Designing a minibinder against a Bacillus phage protein

The target is a phage protein from Bacillus: MNIIEQLYDEIHSPKITPHDLLRNVKLDNYLSIDFKYQDNFLIATSTCLVDKKIATFTYSFQNDKLISLKSIYDGEENEVYNRDEEIQRYYKKAKNLIYSESTAVV

The starting binder is: SNFMEMTSEEIAEVVKEALEELEENGVSEKAVKQVDDLQREGMPSIQVMIAREKDPEVRQELLDALFGAQGVINFFEYLKWKQENN

Predicted structure:
């Protein structure tokens, strides 16, 4: 997938959906899922076993799209995914590519 | 070995091969279910690996694997819906 298609996909693709999370609770490594609607976000909190330890994932959805995903595992909180950051990253890559082709005048 | 011990590249390759097989050989419920199960079981491990990864290129490969597998699930749900509504 080229960089323009990646940018388009990042802007428009839902990525992971609440339905996916609900389906996953039947699997042995999923312990629980909790959904809460707050401030125009659907917040899903999933508790899973990863390498026999508890991992907690917090998904924030807006407009039927995954906006952010955070983890708490082994005493650390980390950001796994942020849609705006990924869009900016792809946008910067696409802009640099287009700019490079436009300035390739001899 | 168990999928929870696999790297994101190994998981992504398994999903890619399964997707290619579905595209080439047509869709069977068994094949789609296997890919669906692989992806769903692997998501927590991939997400922890992404959380720990400091190399931006490797992190992107992990994200691609995480969401590439989701693309296969979305395709499976479309085909299931199509079968149920025909």

All structures here are computed rather than measured, so read every effect on binding as a prediction.

1. Does the starting design become a poorer binder with R40T, A51L, Q60E and L63M? Yes, it is predicted to be far poorer. In the starting binder, R40 on helix 2 hydrogen-bonds to target N24, and Q60 on helix 3 to target R89 and Y90. The candidate has no reliable placement on the target, so we cannot single out a culprit.

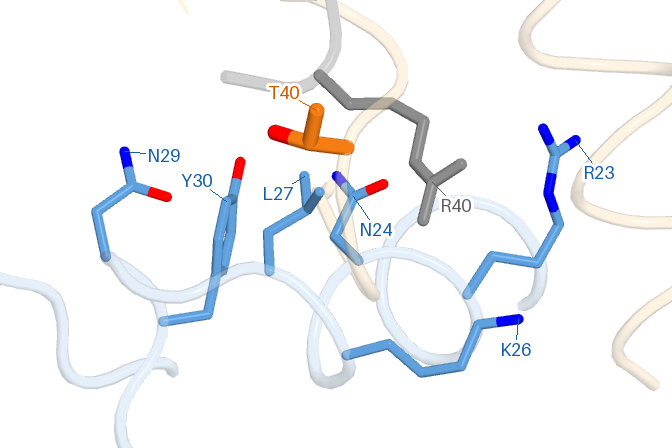
R40T overlaid on the earlier pose, with the old side chain gray, the new one orange, and target residues including R23, N24 and Y30 blue. Here and below, any dashes link polar atoms that lie close in one sampled model; only those that persist from model to model count as bonds in the text.

2. Are S45V and L66K a help, a hindrance, or neither for the starting design? A hindrance to predicted binding. Binder position 45 only grazes target V50 either way, while at position 66 lysine keeps little of leucine's contact with target I16. A charged side chain may be a poor partner for that hydrophobic residue.

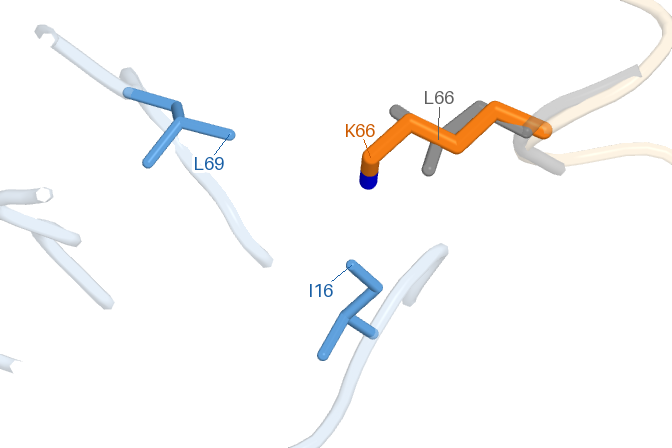
Binder substitution L66K beside target I16 and L69.

3. What verdict would you give Q47V, R59V, Q60W and F67L? Unfavourable; predicted binding falls sharply. Binder Q47 normally lies against target F57, L69 and V80 and hydrogen-bonds to Y59, while binder R59 bonds to the backbone of target V80. Valine side chains cannot make those bonds, which may help explain why no dependable complex emerges.

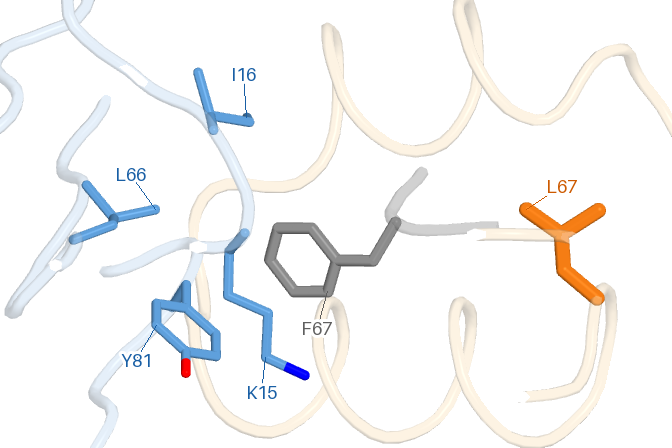
F67L overlaid on the earlier pose, among target K15, I16, L66 and Y81.

4. Is the candidate with R40Q and Q60V a poorer binder than the starting design? Yes, much poorer in the prediction, with no trustworthy pose. Glutamine shortens the binder side chain that rests on target R23 and N24, and valine removes the group that bonds to target R89 and Y90. Either loss could matter.

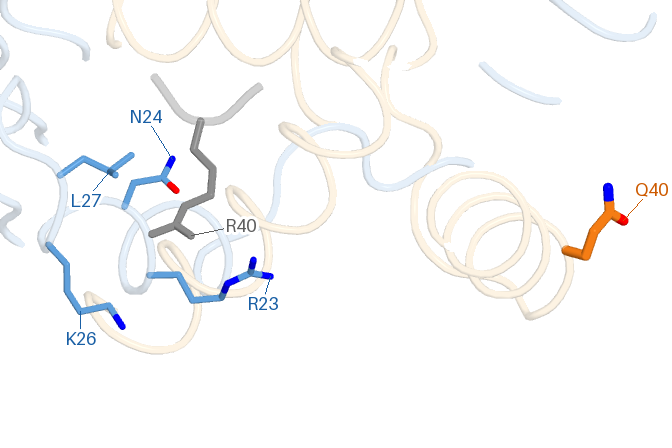
R40Q superimposed on the earlier pose, near target R23, N24, K26 and L27.

5. Would E41Y, Q47W, A51E and R52F help, hinder, or do neither? They are predicted to hinder binding severely, leaving the pose uncertain. Phenylalanine cannot keep binder R52's salt bridge to target D74, and tryptophan may be too bulky for the space binder Q47 fills beside target F57.

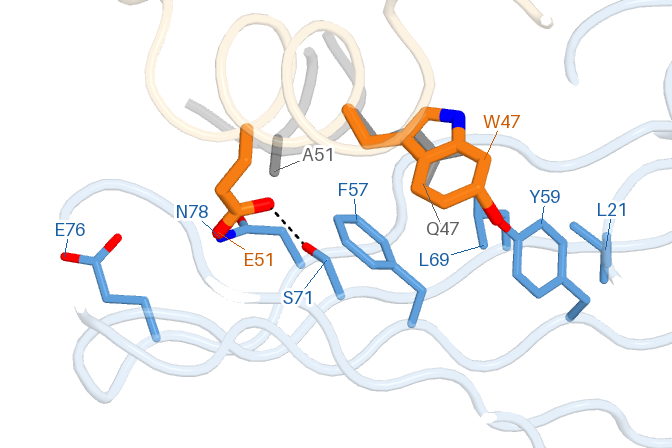
Q47W and A51E with target residues including F57, Y59, L69 and N78.

6. How would you judge P44E with F67L? Unfavourable; computed binding drops steeply, and the binder finds no convincing position. Its P44 originally nestles against target Y30, C48 and F57, and its F67 against target K15, I16, L66 and Y81. Putting a charge in the first patch and taking a ring from the second plausibly spoils the packing.

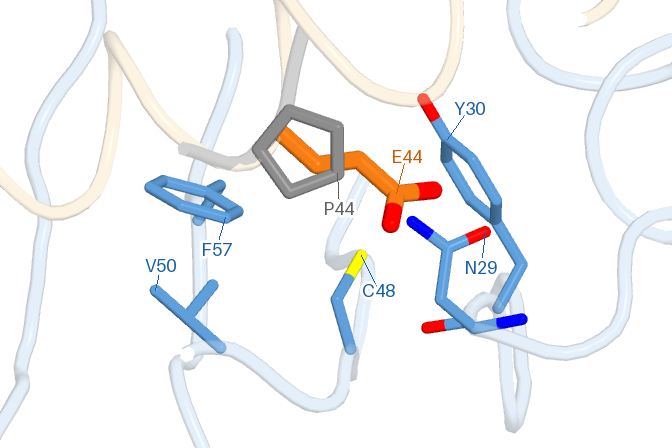
P44E overlaid on the earlier pose, with target Y30, C48 and F57 among its neighbours.

7. Do L66A and F67T make a poorer binder? Yes, a far poorer one is predicted. Binder L66 and F67 both cover target I16, and these smaller replacements offer much less nonpolar surface. Lost packing is a reasonable inference, though the complex is too uncertain to show it.

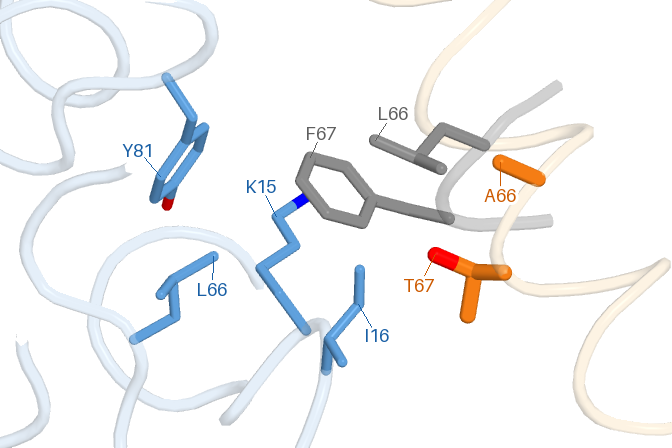
Binder substitutions F67T and L66A with target K15, I16, L66 and Y81.

8. What about Q47M, A51V, I73K and E77R: help, hindrance, or neither? A large predicted hindrance, without a credible pose. Binder I73 and E77 have no lasting target contact to lose. Methionine, however, gives up binder Q47's hydrogen bond to target Y59, and valine adds bulk beside target N78, so the trouble may lie there.

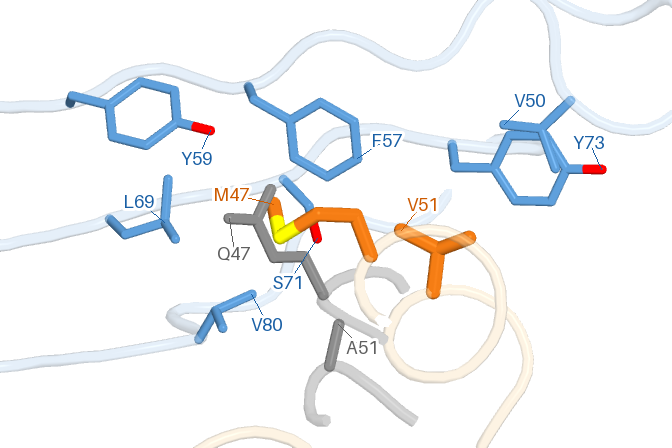
Q47M and A51V with target residues including F57, Y59, Y73 and V80.

9. What is your verdict on R40L with F67H? Unfavourable; modelled binding goes down a long way. Leucine cannot reproduce binder R40's side-chain bond to target N24, and histidine brings a smaller, more polar ring to the patch around target I16. With the pose unresolved, both remain possible causes.

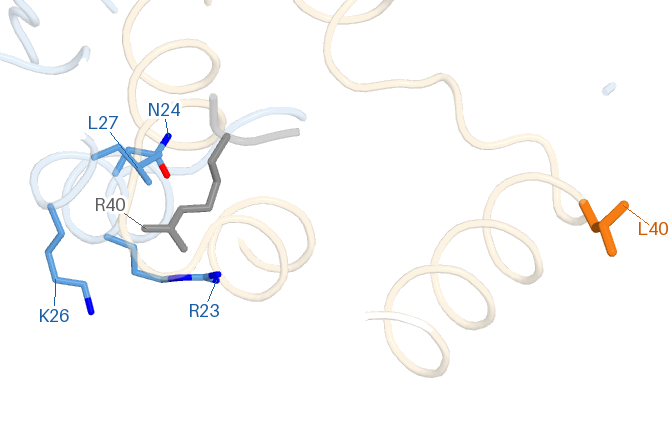
R40L laid onto the earlier pose, beside target R23, N24, K26 and L27.

10. Is the A51K and L63F candidate a poorer binder? Yes, by a wide predicted margin, and its placement is unreliable. Binder A51 sits against target N78, while binder L63 just brushes target V80, Y81 and E86. Larger residues may crowd these spots. The starting sequence remains the best design so far.

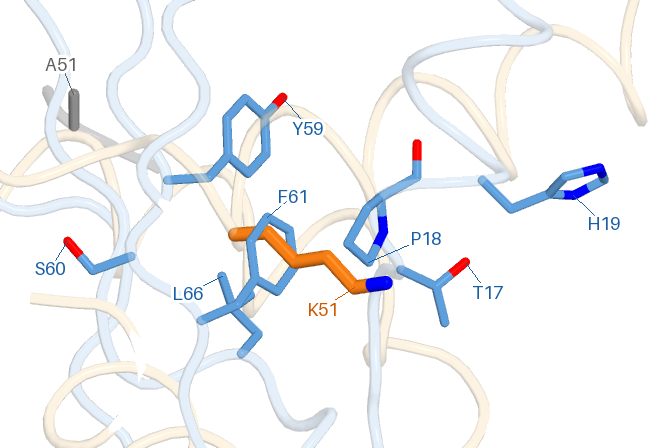
A51K overlaid on the earlier pose, with target residues including P18, Y59 and F61.

11. Would you call S1M with Q60E a help, a hindrance, or neither? A large help to predicted binding, and both are carried forward. Binder position 1 makes no steady target contact before or after. Binder E60 keeps the hydrogen bond to target Y90 and now lies against target R89 in a salt bridge. Elsewhere, binder R40 escapes the like charge of target R23, binder M4 meets target V50, and binder Q39 engages target L27 and Y30. The new charge pairing is a plausible cause, but Q60E is never tested alone, and it does not save candidate 1.

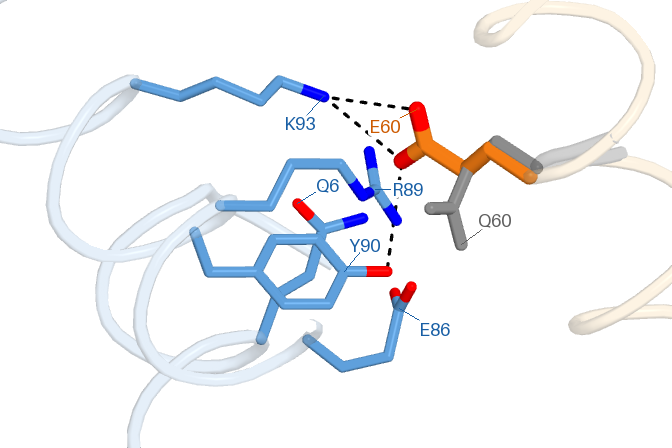
Q60E with target Q6, E86, R89, Y90 and K93.

12. What verdict do M4A and Q39Y earn on this updated design? Unfavourable; expected binding falls greatly. Binder A4 loses methionine's contact with target V50 and only skims target K52. Binder Y39 keeps neither the packing against target L27 nor the backbone hydrogen bond to Y30. Binder R40 also returns near target R23, where repulsion may add to the cost.

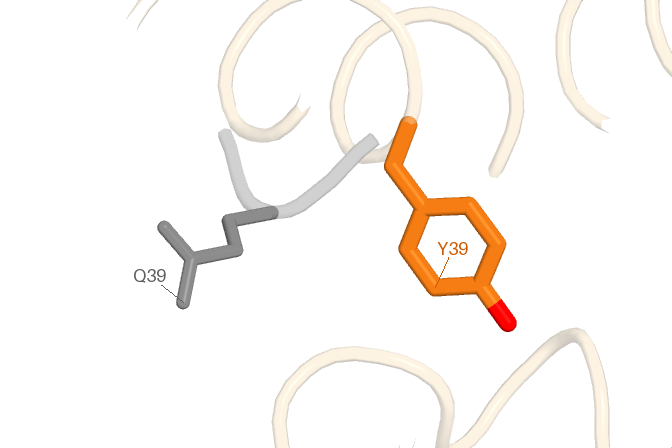
Q39Y with the old binder laid onto the new pose and no target residue near enough to draw.

13. Do R40Q and I73D give a poorer binder than the best design so far? Yes, far poorer as computed, with no settled pose. Binder R40 now forms a salt bridge with target D28, which neutral glutamine cannot replace. Aspartate also adds a charge where binder I73 lightly touches target R23, so the blame may be shared.

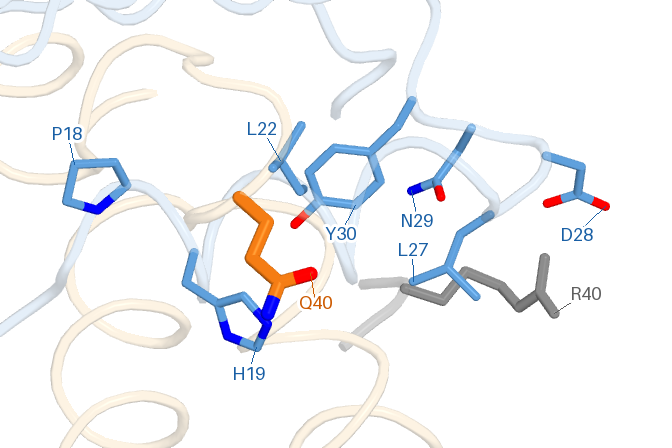
R40Q superimposed on the earlier pose, with target residues including L27, D28 and N29.

14. Do V32A, I50V, P56E and F76Y help, hinder, or neither? They help predicted binding, and all four are kept. Binder V50 rests on target V80 as isoleucine does, binder E56 only grazes target R89, and binder positions 32 and 76 make no lasting target contact. These local contacts do not explain the gain. It may be indirect: binder Q39 adds hydrogen bonds to target N24 and the R23 backbone, and binder N74 bonds to target D20, although binder R52 lets go of target Y73 and D74.

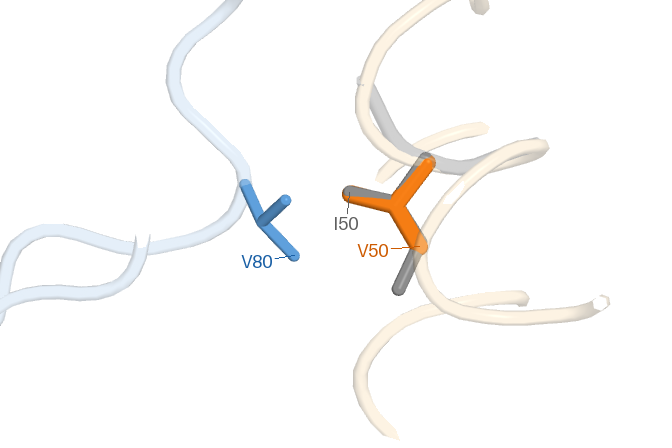
Binder substitution I50V beside target V80.

15. How would you rate Q47E, A51R, R59K and L63F? Unfavourable; predicted binding drops heavily. Binder R51 gains a salt bridge to target E76, and binder F63 reaches target V80 as well as Y81. Yet binder K59 loses arginine's bonds to the backbone of target E79 and V80. Binder E47 keeps the bond to target Y59 but leaves V80 and sets a charge against F57 and L69. These costs seem to outweigh the gains.

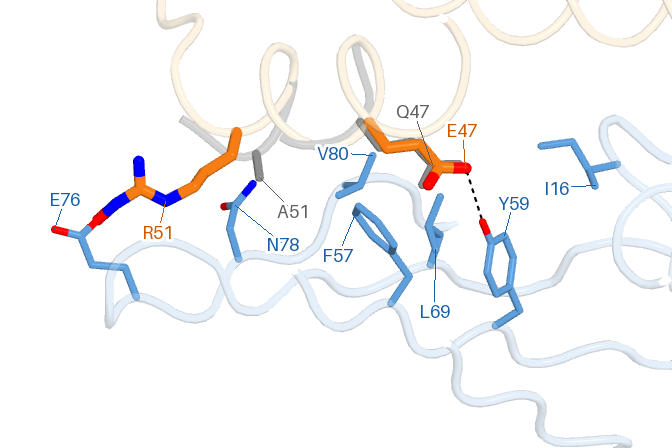
Q47E and A51R with target residues including F57, Y59, E76 and N78.

16. Is a candidate with A51E and R59Y a poorer binder? Yes, it is expected to be much poorer, and it cannot be placed with confidence. Tyrosine is unlikely to copy binder R59's hold on the target backbone, while glutamate brings bulk and charge to the spot alanine occupies beside target N78.

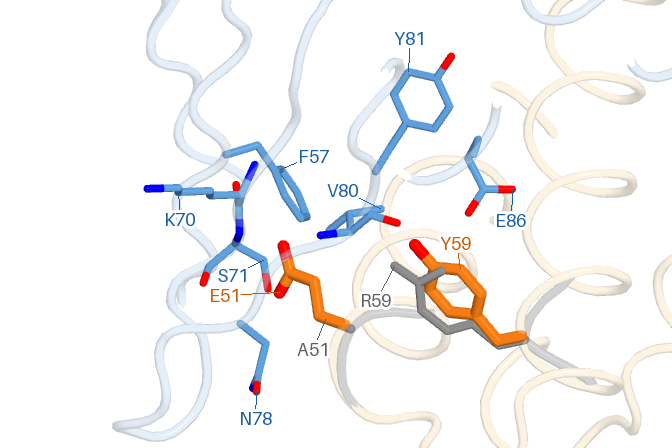
R59Y and A51E overlaid on the earlier pose, with target residues including N78, V80 and Y81.

17. Could you give me a verdict on Q39D with V48L: help, hindrance, or neither? Neither, really; predicted binding is about level, and the pair is not adopted. Binder L48 adds target A55 to valine's contacts with V50, F57 and Y73. Binder D39 loses the hydrogen bonds to target R23 and N24, and binder M4 leaves target V50. Gains and losses may cancel.

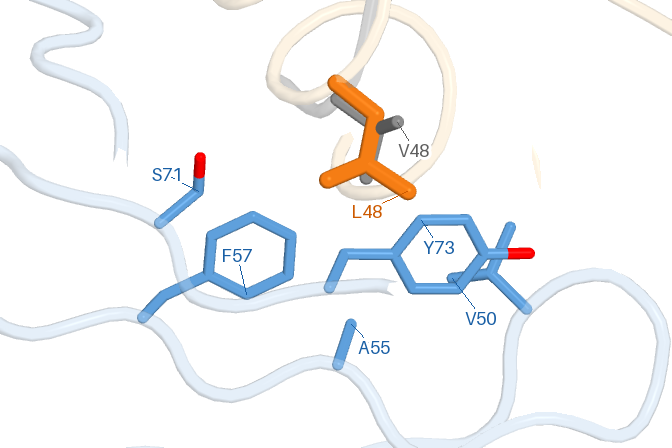
V48L among target V50, A55, F57, S71 and Y73.

18. What verdict would you give P44F, A51L, E56D and E60R? Unfavourable; modelled binding goes down. The binder shifts, its F44 losing proline's contact with target F57 and its L51 moving from target N78 to V50, F57 and Y73. Binder D56 has no steady partner, and binder R60 pairs with target E86 but faces the like charge of R89. Added bulk may be displacing helix 2.

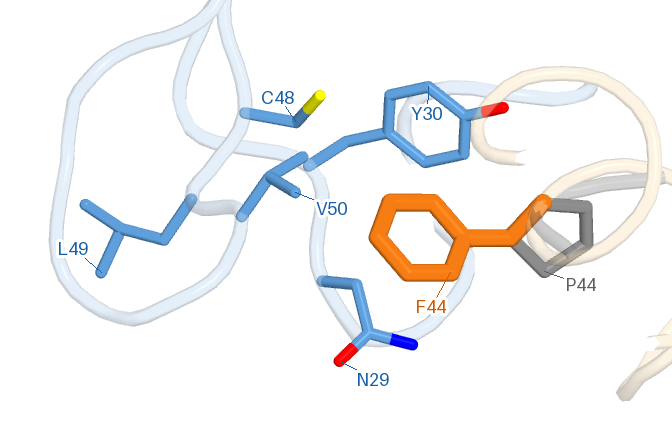
P44F with the old binder laid onto the new pose, near target residues including N29, Y30 and C48.

19. Do Q39M, V48T, E60D and L66F yield a poorer binder than the best design so far? Yes, a poorer one is predicted. Binder F66 gains packing against target I16 and L69, but binder M39 forfeits the hydrogen bonds to target R23 and N24, and binder T48 loses target F57. Binder D60 keeps the salt bridge to target R89 without lying against it. The looser fit may cost more than the new ring repays.

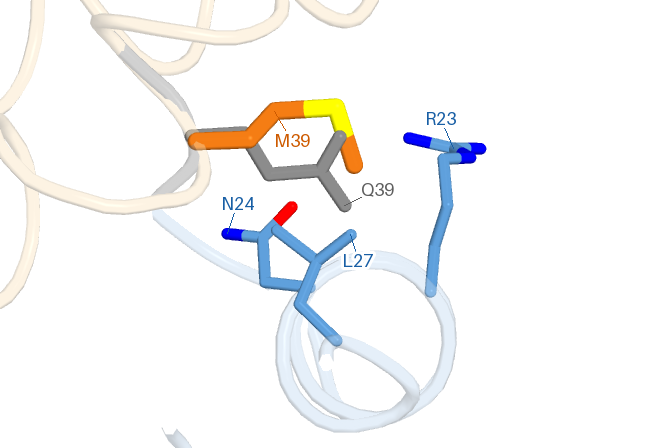
Q39M beside target R23, N24 and L27.

The best design overall is candidate 14, which carries S1M, V32A, I50V, P56E, Q60E and F76Y and is predicted to bind far better than the start: MNFMEMTSEEIAEVVKEALEELEENGVSEKAAKQVDDLQREGMPSIQVMVAREKDEEVREELLDALFGAQGVINFYEYLKWKQENN

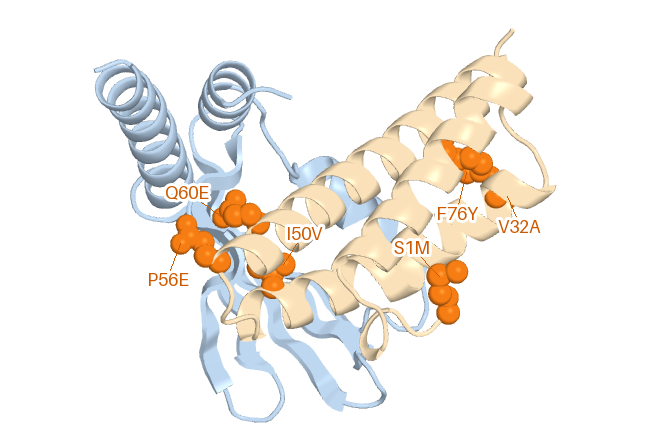
The whole final complex, with the target pale blue, the binder pale orange, and side chains that differ from the start as orange spheres.

So what does this target want from a binder? Since the substitutions always come in groups, the answer for each position is an inference. On binder helix 2, the predictions favour compact nonpolar residues, P44 and V48, against the target surface formed by Y30, C48, V50, F57 and Y73, with leucine apparently tolerated at binder position 48. They favour a neutral hydrogen-bonding Q47 facing target Y59, a small A51 beside target N78, a polar Q39 reaching target N24, and a positive R40 opposite target D28.

On binder helix 3, they favour R59 for bonding to the target backbone at E79 and V80, an acidic E60 long enough to lie along target R89, and an aromatic F67 among target K15, I16, L66 and Y81. The changes to avoid, on these predictions, are added bulk or charge at binder positions 44, 47 and 51, a smaller or more polar residue at 67, and the loss of arginine at 40 or 59.